Researcher: A phenylalanine lies among the strands of this site, with charged side chains nearby. The target is the pyrroloquinoline quinone biosynthesis protein PqqD from candidate division MSBL1, and the binder is an antibody Fv.

Target: MELSKHAKVRMEKFGAVIFDTLKEDVFTTNEQGAEIVQLLQNGKSQREIIEELTNRYDENHDDIASDVNNFLDELAEKEILVGVE

Starting antibody: VH: EVQLQESGPSLVKPSQTLSLTCSVTGDTKTNVMRSWIRKFPGNKLEYMGYIIPDGITSYHPSLKSRISITRDTSKNQYYLQLNSVTTEDTATYYCARTIMEYWGQGTSVTVSS VL: DIVLTQSPATLSVTPGDSVSLSCRASQSVSDFLHWYQQKSHESPRLLIKYADELESGIPSRFSGSGSGTDFTLSINSVETEDFGMYFCQQSYTAPSTFGGGTKLEIK

Computed backbone of the complex, before any changes:
């Protein structure tokens, strides 16, 4: 899975802005979503993202996994994330 | 056809508040960024800030204490307020959409006694 | 703030010439570099987005190249309507910034 070639990401203080250059739409996310997007830009898998965020934050693995999975599903619904199985 | 039009005073006195309106017609898209940019004498452009669909704003750090960008989505209007102006705020002010594929015509504002 | 340095400041050419305009960033902006044209008494017009993507409705004689810190706008066979100011803008790091411009004028 990877970001669409039409998705351009700009990091902001509040999180990130994702520009869809094909649909001319803007999608925004908070600081946690911005971290997930950065890991996607670095080629990380869903599993690697969950592991890295679990290690980074002293929080429950299943809660982090649920948040990551829900966010990735939202990105896939918006066609910002492609190659999802 | 998407059209943006700036309106407001052309002359403002120092220490007053500059208030401008961007009126948008022909644009039904709601998931867009609305920006304000200004061009100083001498052709220097400055990106002032933006507002996005969920109402979050982001401002140039040098303006953060005196700028406000707001909207009325029912009128498809976007507003710039710049407090405590000085002669250094004399510029042409533009509103724009998203990656600035659409710009308004610009409105010239002079700050002078 | 990221400084964008455009060169030359002025470029005098005859219609039919091909030209290249330079924009250099003080640090990498990836491909988040955009080019605008502004004629006297008009609003800026987006020409090239994301370094090399031609905006819809812009003539194919315009092209962009570059990544990171060094970017070029090329105009193949300048036409009389092309004279005016050209600006680059980075949108990679807040605050977004513009270059000082290049004036393209008739020789």
């Amino acid at each position: 899975m990877e970001l669409s070639k039409h998705a351009k990401v700009r990091m902001e203080k509040f999180g990130a802005v994702i520009f869809d250059t094909l649909k001319e739409d803007v999608f925004t996310t908070n600081e946690q979503g911005a971290e997930i997007v950065q890991l996607l830009q670095n080629g990380k898998s869903q599993r690697e993202i969950i592991e890295e965020l679990t290690n980074r934050y002293d929080e429950n693995h299943d809660d982090i996994a649920s948040d990551v999975n829900n966010f990735l599903d939202e990105l896939a619904e918006k066609e910002i994330l492609v190659g999802v199985e | 056809e998407v059209q943006l039009q700036e309106s407001g005073p052309s002359l403002v006195k120092p220490s007053q508040t500059l208030s401008l309106t961007c009126s948008v017609t022909g644009d039904t898209k709601t998931n867009v960024m609305r920006s304000w940019i200004r061009k100083f004498p001498g052709n220097k452009l400055e990106y002032m800030g933006y507002i996005i669909p969920d109402g979050i704003t982001s401002y140039h750090p040098s303006l953060k204490s005196r700028i406000s960008i707001t909207r009325d989505t029912s009128k498809n209007q976007y507003y710039l307020q710049l407090n405590s102006v000085t002669t250094e705020d004399t510029a042409t002010y533009y509103c724009a959409r998203t990656i600035m594929e659409y710009w308004g015509q610009g409105t010239s504002v002079t700050v002078s006694s | 703030d990221i400084v964008l340095t455009q060169s030359p400041a002025t470029l005098s050419v005859t219609p039919g010439d091909s030209v290249s305009l330079s924009c250099r960033a003080s640090q990498s902006v990836s491909d988040f570099l955009h080019w605008y044209q502004q004629k006297s008494h008009e609003s800026p017009r987006l020409l090239i987005k994301y370094a090399d993507e031609l905006e819809s409705g812009i003539p194919s004689r315009f092209s962009g190249s570059g990544s990171g810190t060094d970017f070029t706008l090329s105009i193949n066979s300048v036409e009389t309507e092309d004279f005016g100011m050209y600006f680059c803008q980075q949108s990679y790091t807040a605050p977004s910034t513009f270059g000082g411009g290049t004036k393209l004028e008739i020789k």

Modeller: That phenylalanine is F19. Every structure and effect on binding here is computed, not measured. Numbering is sequential along each chain. HC and LC mark the antibody's heavy and light chains, and unprefixed residues are the target's.

Researcher: The first step is LC F32L in CDR-L1, where the phenylalanine rests against K8 and V9. I need a binder at least as good as the start. Does this clear that bar?

Modeller: Yes, it is predicted to surpass it, and becomes the working design. The leucine only grazes those residues, but HC N31 gains a hydrogen bond to the V26 backbone and HC S58 one to E12. The benefit may come from that wider adjustment.

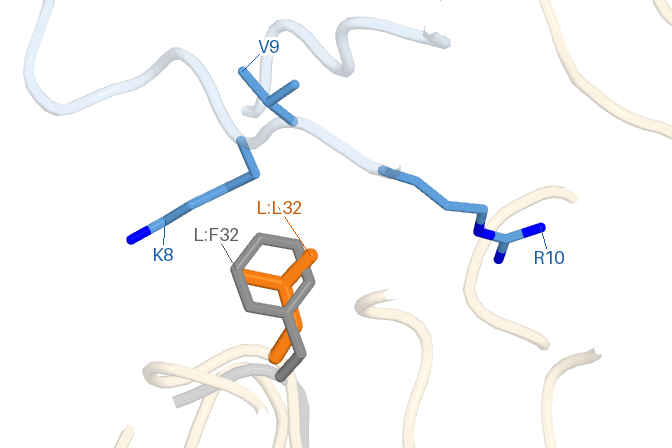
LC F32L beside K8, V9 and R10, with the old side chain gray, the new one orange and target residues blue. Only one of the repeated predictions is pictured each time, with dashes for its possible hydrogen bonds; the text counts only contacts that most of the models share.

Researcher: LC E53 in CDR-L2 has no lasting target contact. Is LC E53I good or bad for binding?

Modeller: Neither, by the prediction. The isoleucine finds no steady partner either, so the working design stays.

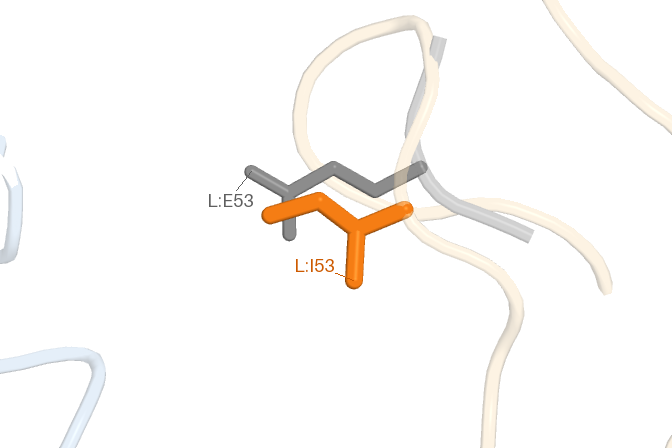
LC E53I, with no target residue close enough to draw.

Researcher: Next come HC I52L, the reversal LC L32F, and LC E53I again. HC I52 in CDR-H2 touches V26 and T28, LC L32 grazes K8 and V9, and LC E53 is free. Would you expect these to destabilise the complex?

Modeller: No, it is likely much stabilised, and all three are kept. HC L52 meets F14, V17 and T28, LC F32 lies against K8, R10 and F19, and LC I53 reaches T21. HC Y50 switches its hydrogen bond from E12 to R10. Better nonpolar packing may explain the gain, but no single mutation can take the credit.

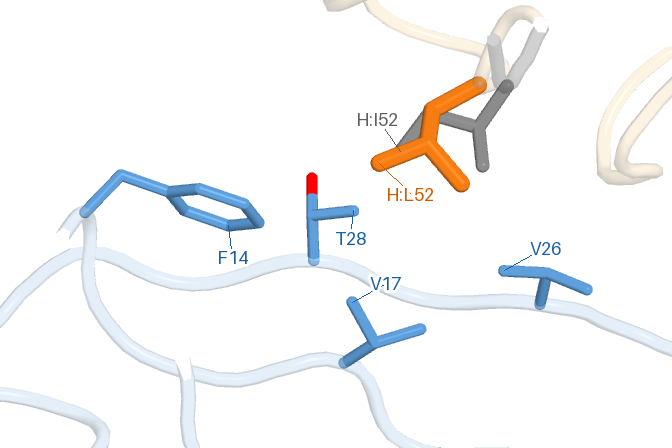
HC I52L among F14, V17, V26 and T28.

Researcher: HC T98 in CDR-H3 sits against F19 and V26. Does HC T98N lose affinity?

Modeller: Yes, predicted affinity falls sharply. Asparagine hydrogen-bonds to the E24 backbone but gives up that packing. Threonine's methyl group probably suits this greasy patch better than an amide.

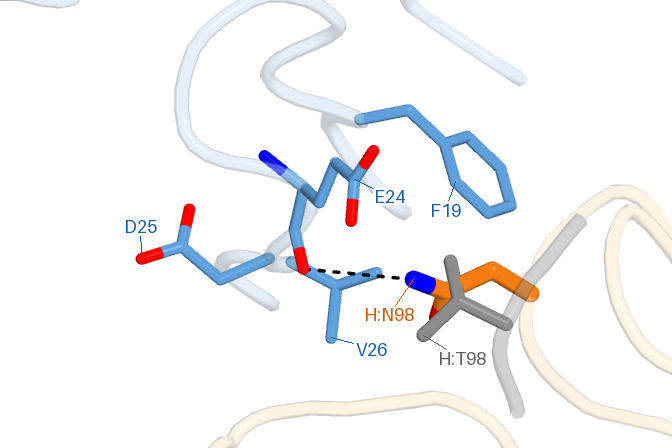
HC T98N near F19, E24, D25 and V26.

Researcher: HC R97S and LC D31Y replace residues that form salt bridges with E24 and K8, respectively. Does the pair at least match the working design?

Modeller: No, it is predicted to fall far short. The serine has no steady contact, and the tyrosine merely leans on K8. LC K49 picks up a bridge to E24, but HC K29 loses its bridge to D25. Lost charge pairing is a plausible cause, though the mutations cannot be separated.

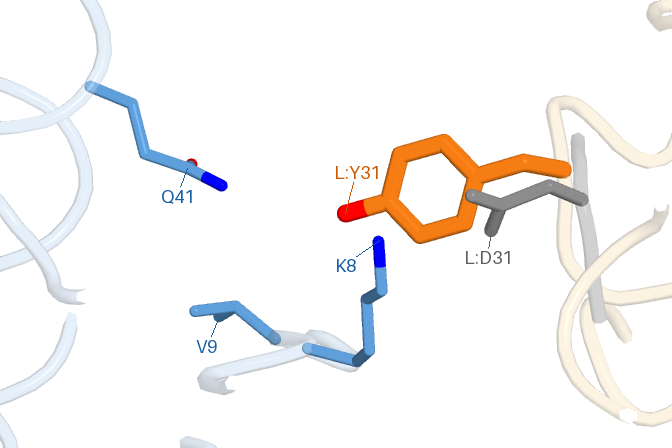
LC D31Y with K8, V9 and Q41.

Researcher: LC E55 in CDR-L2 lies near the similarly charged E24. Good or bad: LC E55H?

Modeller: Good, in the model, and it joins the working design. Histidine hardly contacts E24, so the gain probably comes from relieving repulsion. It comes even though HC T98 slips off F19.

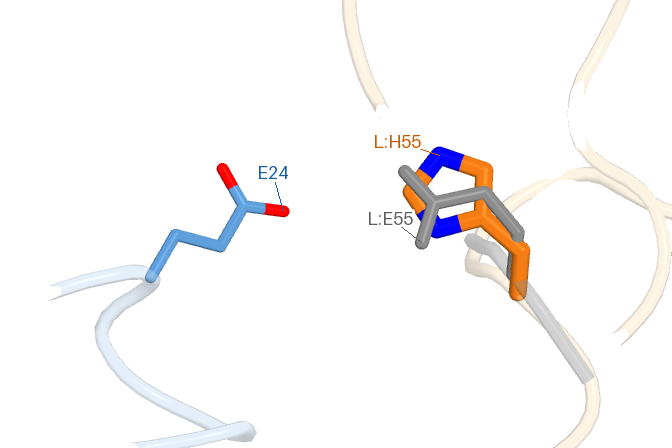
LC E55H beside E24.

Researcher: HC P53 in CDR-H2 rests on V26. Would HC P53K destabilise the complex?

Modeller: Yes, probably severely. Lysine finds no steady partner, HC L52 leaves F14, and hydrogen bonds to R10 and T28 disappear. The proline may hold the loop in shape for its neighbours.

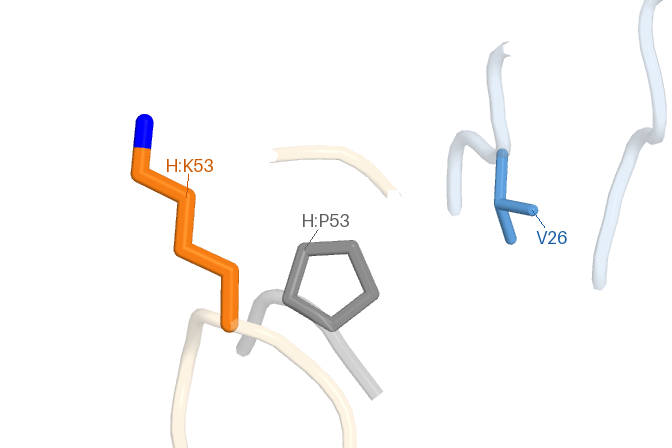
HC P53K near V26.

Researcher: HC D54 touches and hydrogen-bonds to T28, while LC L33 has no steady target contact. Does combining HC D54N with LC L33F cost affinity?

Modeller: No, predicted affinity rises, and both carry forward. The asparagine stays against T28 without the hydrogen bond, and the phenylalanine remains off the target. The contacts don't explain the gain. Shedding negative charge near an acidic surface might help, but either mutation could be responsible.

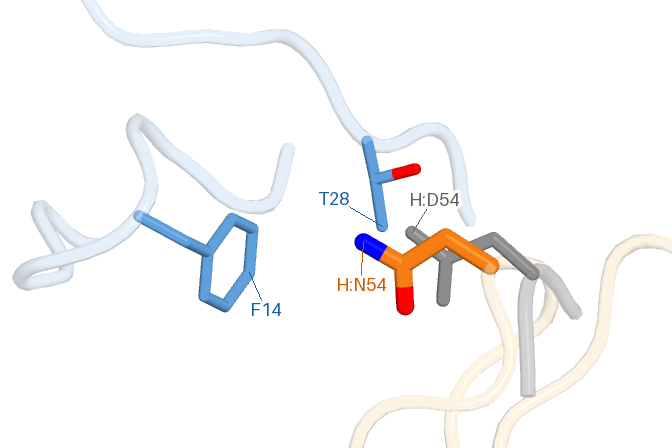
HC D54N beside F14 and T28.

Researcher: HC P53G takes away the ring that touches V26. Is it at least as good as the working design?

Modeller: No, the prediction puts it behind. Glycine makes no steady contact, and HC L52 loses F14, V17 and T28. With no bulk added, this points to a need for proline's rigidity or packing.

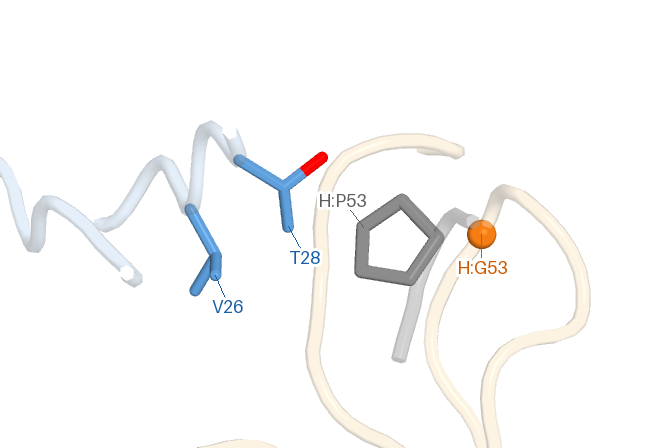
HC P53G near V26 and T28.

Researcher: HC V32 in CDR-H1 just brushes V26. Is HC V32H good or bad?

Modeller: Bad, as modelled. Histidine reaches D25, but HC N31 loses its backbone-to-backbone hydrogen bond with V26. The larger ring may push the loop off that strand.

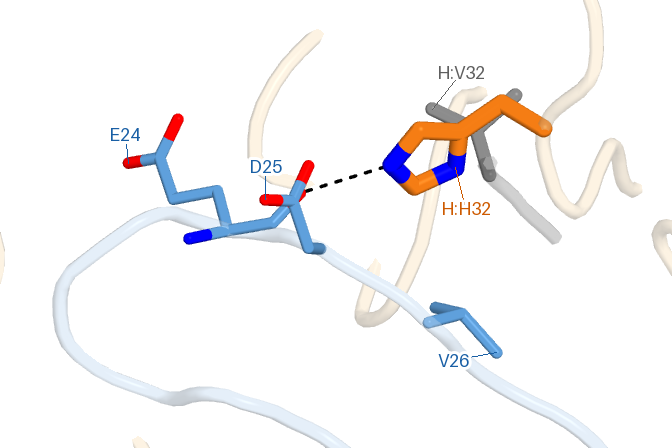
HC V32H beside E24, D25 and V26.

Researcher: HC Y50 in CDR-H2 hydrogen-bonds to R10. Would you expect HC Y50K to weaken the complex?

Modeller: Yes, it is likely destabilised. Lysine puts positive charge beside R10, apparently trading a hydrogen bond for repulsion, and HC L52 comes off T28.

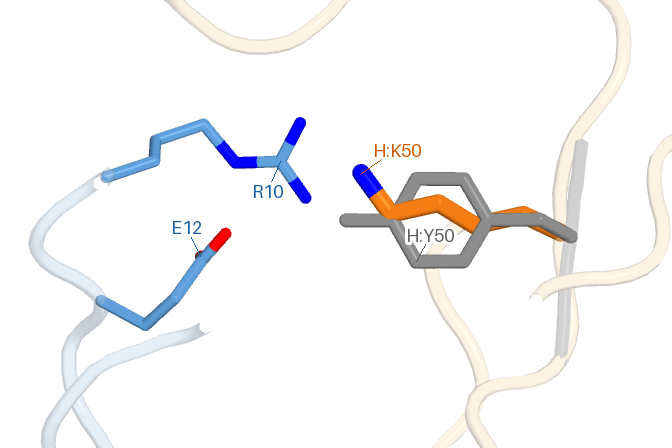
HC Y50K near R10 and E12.

Researcher: Now HC R34Y, HC P53G and LC D52N together. Of the old residues, only the proline has a steady contact, with V26. Is affinity lost?

Modeller: Yes, a great deal, the model says. None of the new residues engages the target, and CDR-H2 loses contacts with R10, V17 and T28. The glycine is unfavourable alone, and the larger drop suggests a further cost from one or both other mutations.

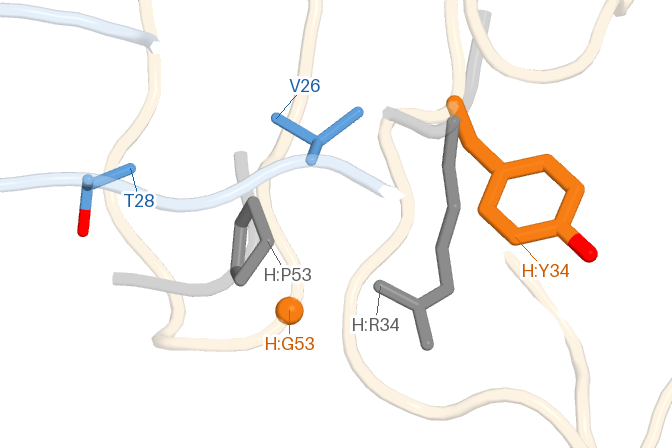
HC P53G and HC R34Y, with V26 and T28.

Researcher: HC K29 in CDR-H1 forms a salt bridge with D25 and hydrogen-bonds to the backbone of K23 and E24. Does HC K29G meet the bar?

Modeller: Yes, it is predicted to match the working design, which keeps its lysine. Glycine loses all those contacts, so they may be worth little overall, perhaps because water competes for them.

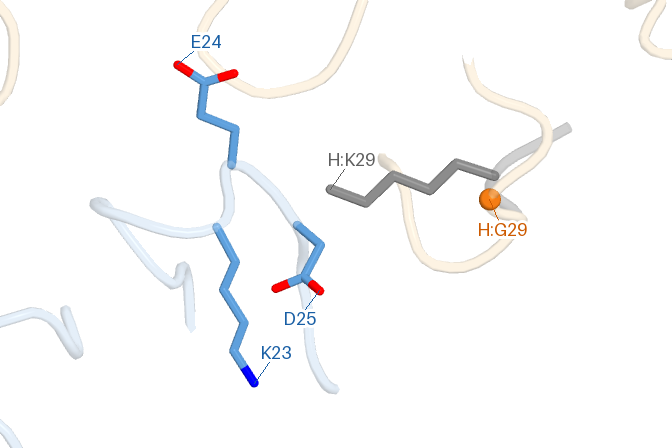
HC K29G near K23, E24 and D25.

Researcher: Take HC V32T, HC Y50W and HC L52I. The valine skims V26, the tyrosine bonds to R10, and the leucine touches F14, V17 and T28. Good or bad?

Modeller: Bad for predicted binding. Threonine still skims V26, tryptophan lies against E12 without the R10 bond, and isoleucine misses V17. Either loss could matter, as could HC N54 leaving T28.

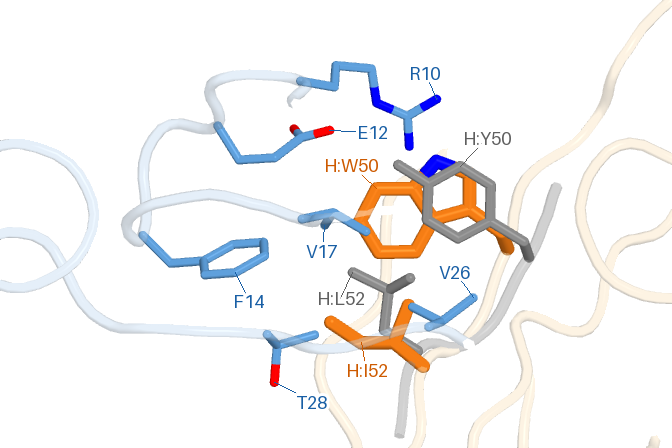
HC L52I and HC Y50W with R10, E12, F14, V17, V26 and T28.

Researcher: What about HC T98Y, LC F32L and LC S91W? HC T98 touches V26, LC F32 covers K8, V9, R10 and F19, and the backbone of LC S91 in CDR-L3 bonds to R10. Is the complex destabilised?

Modeller: Yes, strongly, by the prediction. The tyrosine spreads over F19 and E24 to V26, and bonds to the D20 backbone. The tryptophan keeps the backbone bond and lies against R10 and F19, while the leucine retains only K8. HC K29, HC Y50 and HC N54 all lose contacts, so the big rings may be crowding the interface. LC F32L helps in the first step, but its surroundings differ here.

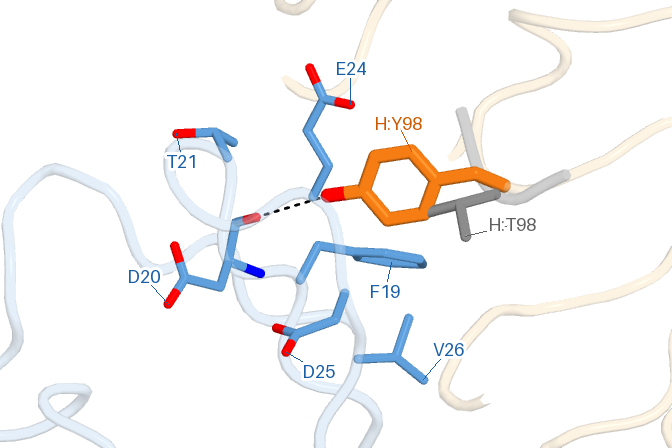
HC T98Y among F19, D20, T21, E24, D25 and V26.

Researcher: HC P53L comes with LC Y92Q. The proline sits on V26, and the tyrosine is in marginal contact with R10. Does affinity drop?

Modeller: Yes, the expected loss is large. Glutamine is just as marginal at R10, leucine misses V26, and HC L52 loses V17 and T28. That resembles the other proline replacements, although the glutamine may contribute.

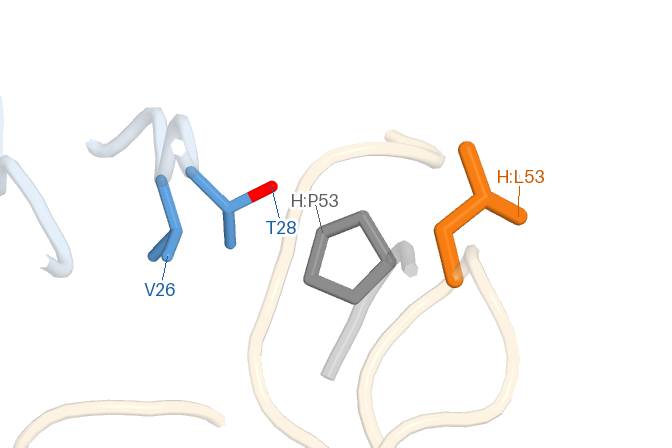
HC P53L near V26 and T28.

Researcher: HC N54 lies against T28. Does HC N54Y equal or beat the working design?

Modeller: No, it is predicted to fall short. Tyrosine scarcely meets T28, probably fitting this spot less well than a compact side chain.

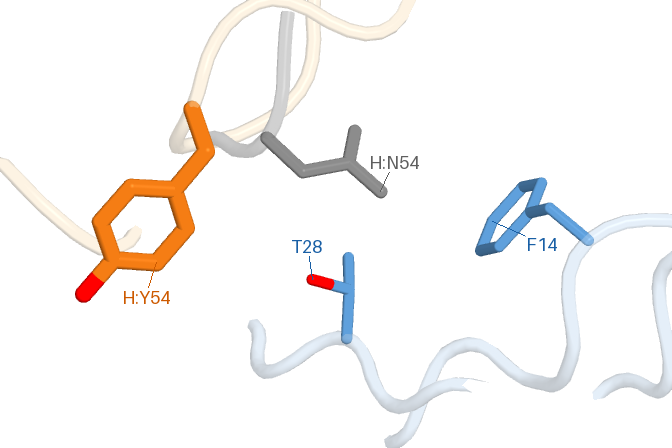
HC N54Y beside F14 and T28.

Researcher: HC Y50E replaces the tyrosine that hydrogen-bonds to R10. Good or bad?

Modeller: Neither, as computed, so the tyrosine stays. Glutamate forms a salt bridge with R10 but also sits near the negative E12, and the effects may cancel.

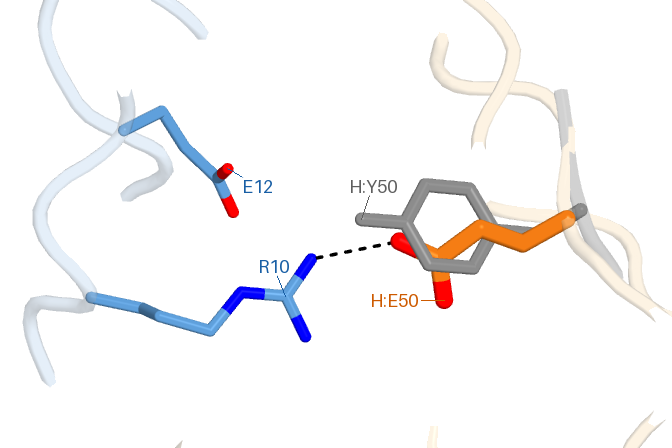
HC Y50E near R10 and E12.

Researcher: Which design is best overall, and what does this target want?

Modeller: The best carries HC I52L, HC D54N, LC L33F, LC E53I and LC E55H, with LC F32 restored. Its interface is modelled with confidence, and it is predicted to bind far better than the start.

Final antibody: VH: EVQLQESGPSLVKPSQTLSLTCSVTGDTKTNVMRSWIRKFPGNKLEYMGYILPNGITSYHPSLKSRISITRDTSKNQYYLQLNSVTTEDTATYYCARTIMEYWGQGTSVTVSS VL: DIVLTQSPATLSVTPGDSVSLSCRASQSVSDFFHWYQQKSHESPRLLIKYADILHSGIPSRFSGSGSGTDFTLSINSVETEDFGMYFCQQSYTAPSTFGGGTKLEIK

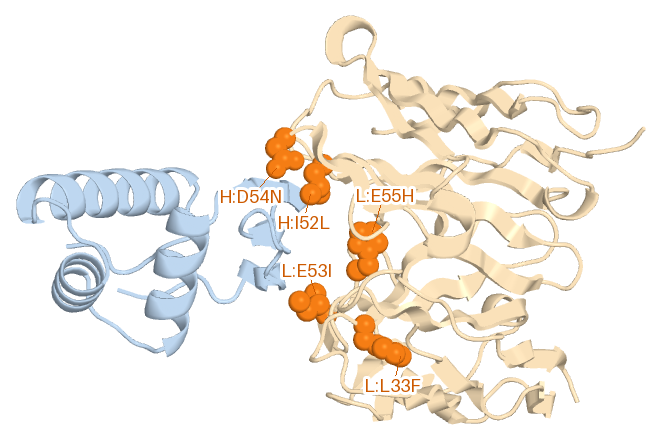
The whole final complex, with the target pale blue, the binder pale orange and side chains that differ from the start as orange spheres.

Modeller: The predictions favor nonpolar cover for F14, V17, F19 and V26. HC L52 and HC I56 meet F14, with the leucine also reaching V17, while HC M33, HC I99 and LC F32 cover F19. Against V26, they favor proline at HC 53, threonine at HC 98 and a small HC 32 that lets HC N31 pair with the target backbone. T28 suits a compact HC 54, and LC I53 rests on T21.

Around that core, they favor a hydrogen-bond acceptor or acid at HC 50 for R10, and no acid at LC 55 beside E24. HC R97 and LC D31 are safer kept, though they are only changed together, whereas HC K29 appears dispensable. The things to avoid are replacing HC P53, putting positive charge beside R10, and adding bulky rings at HC 32 or HC 54.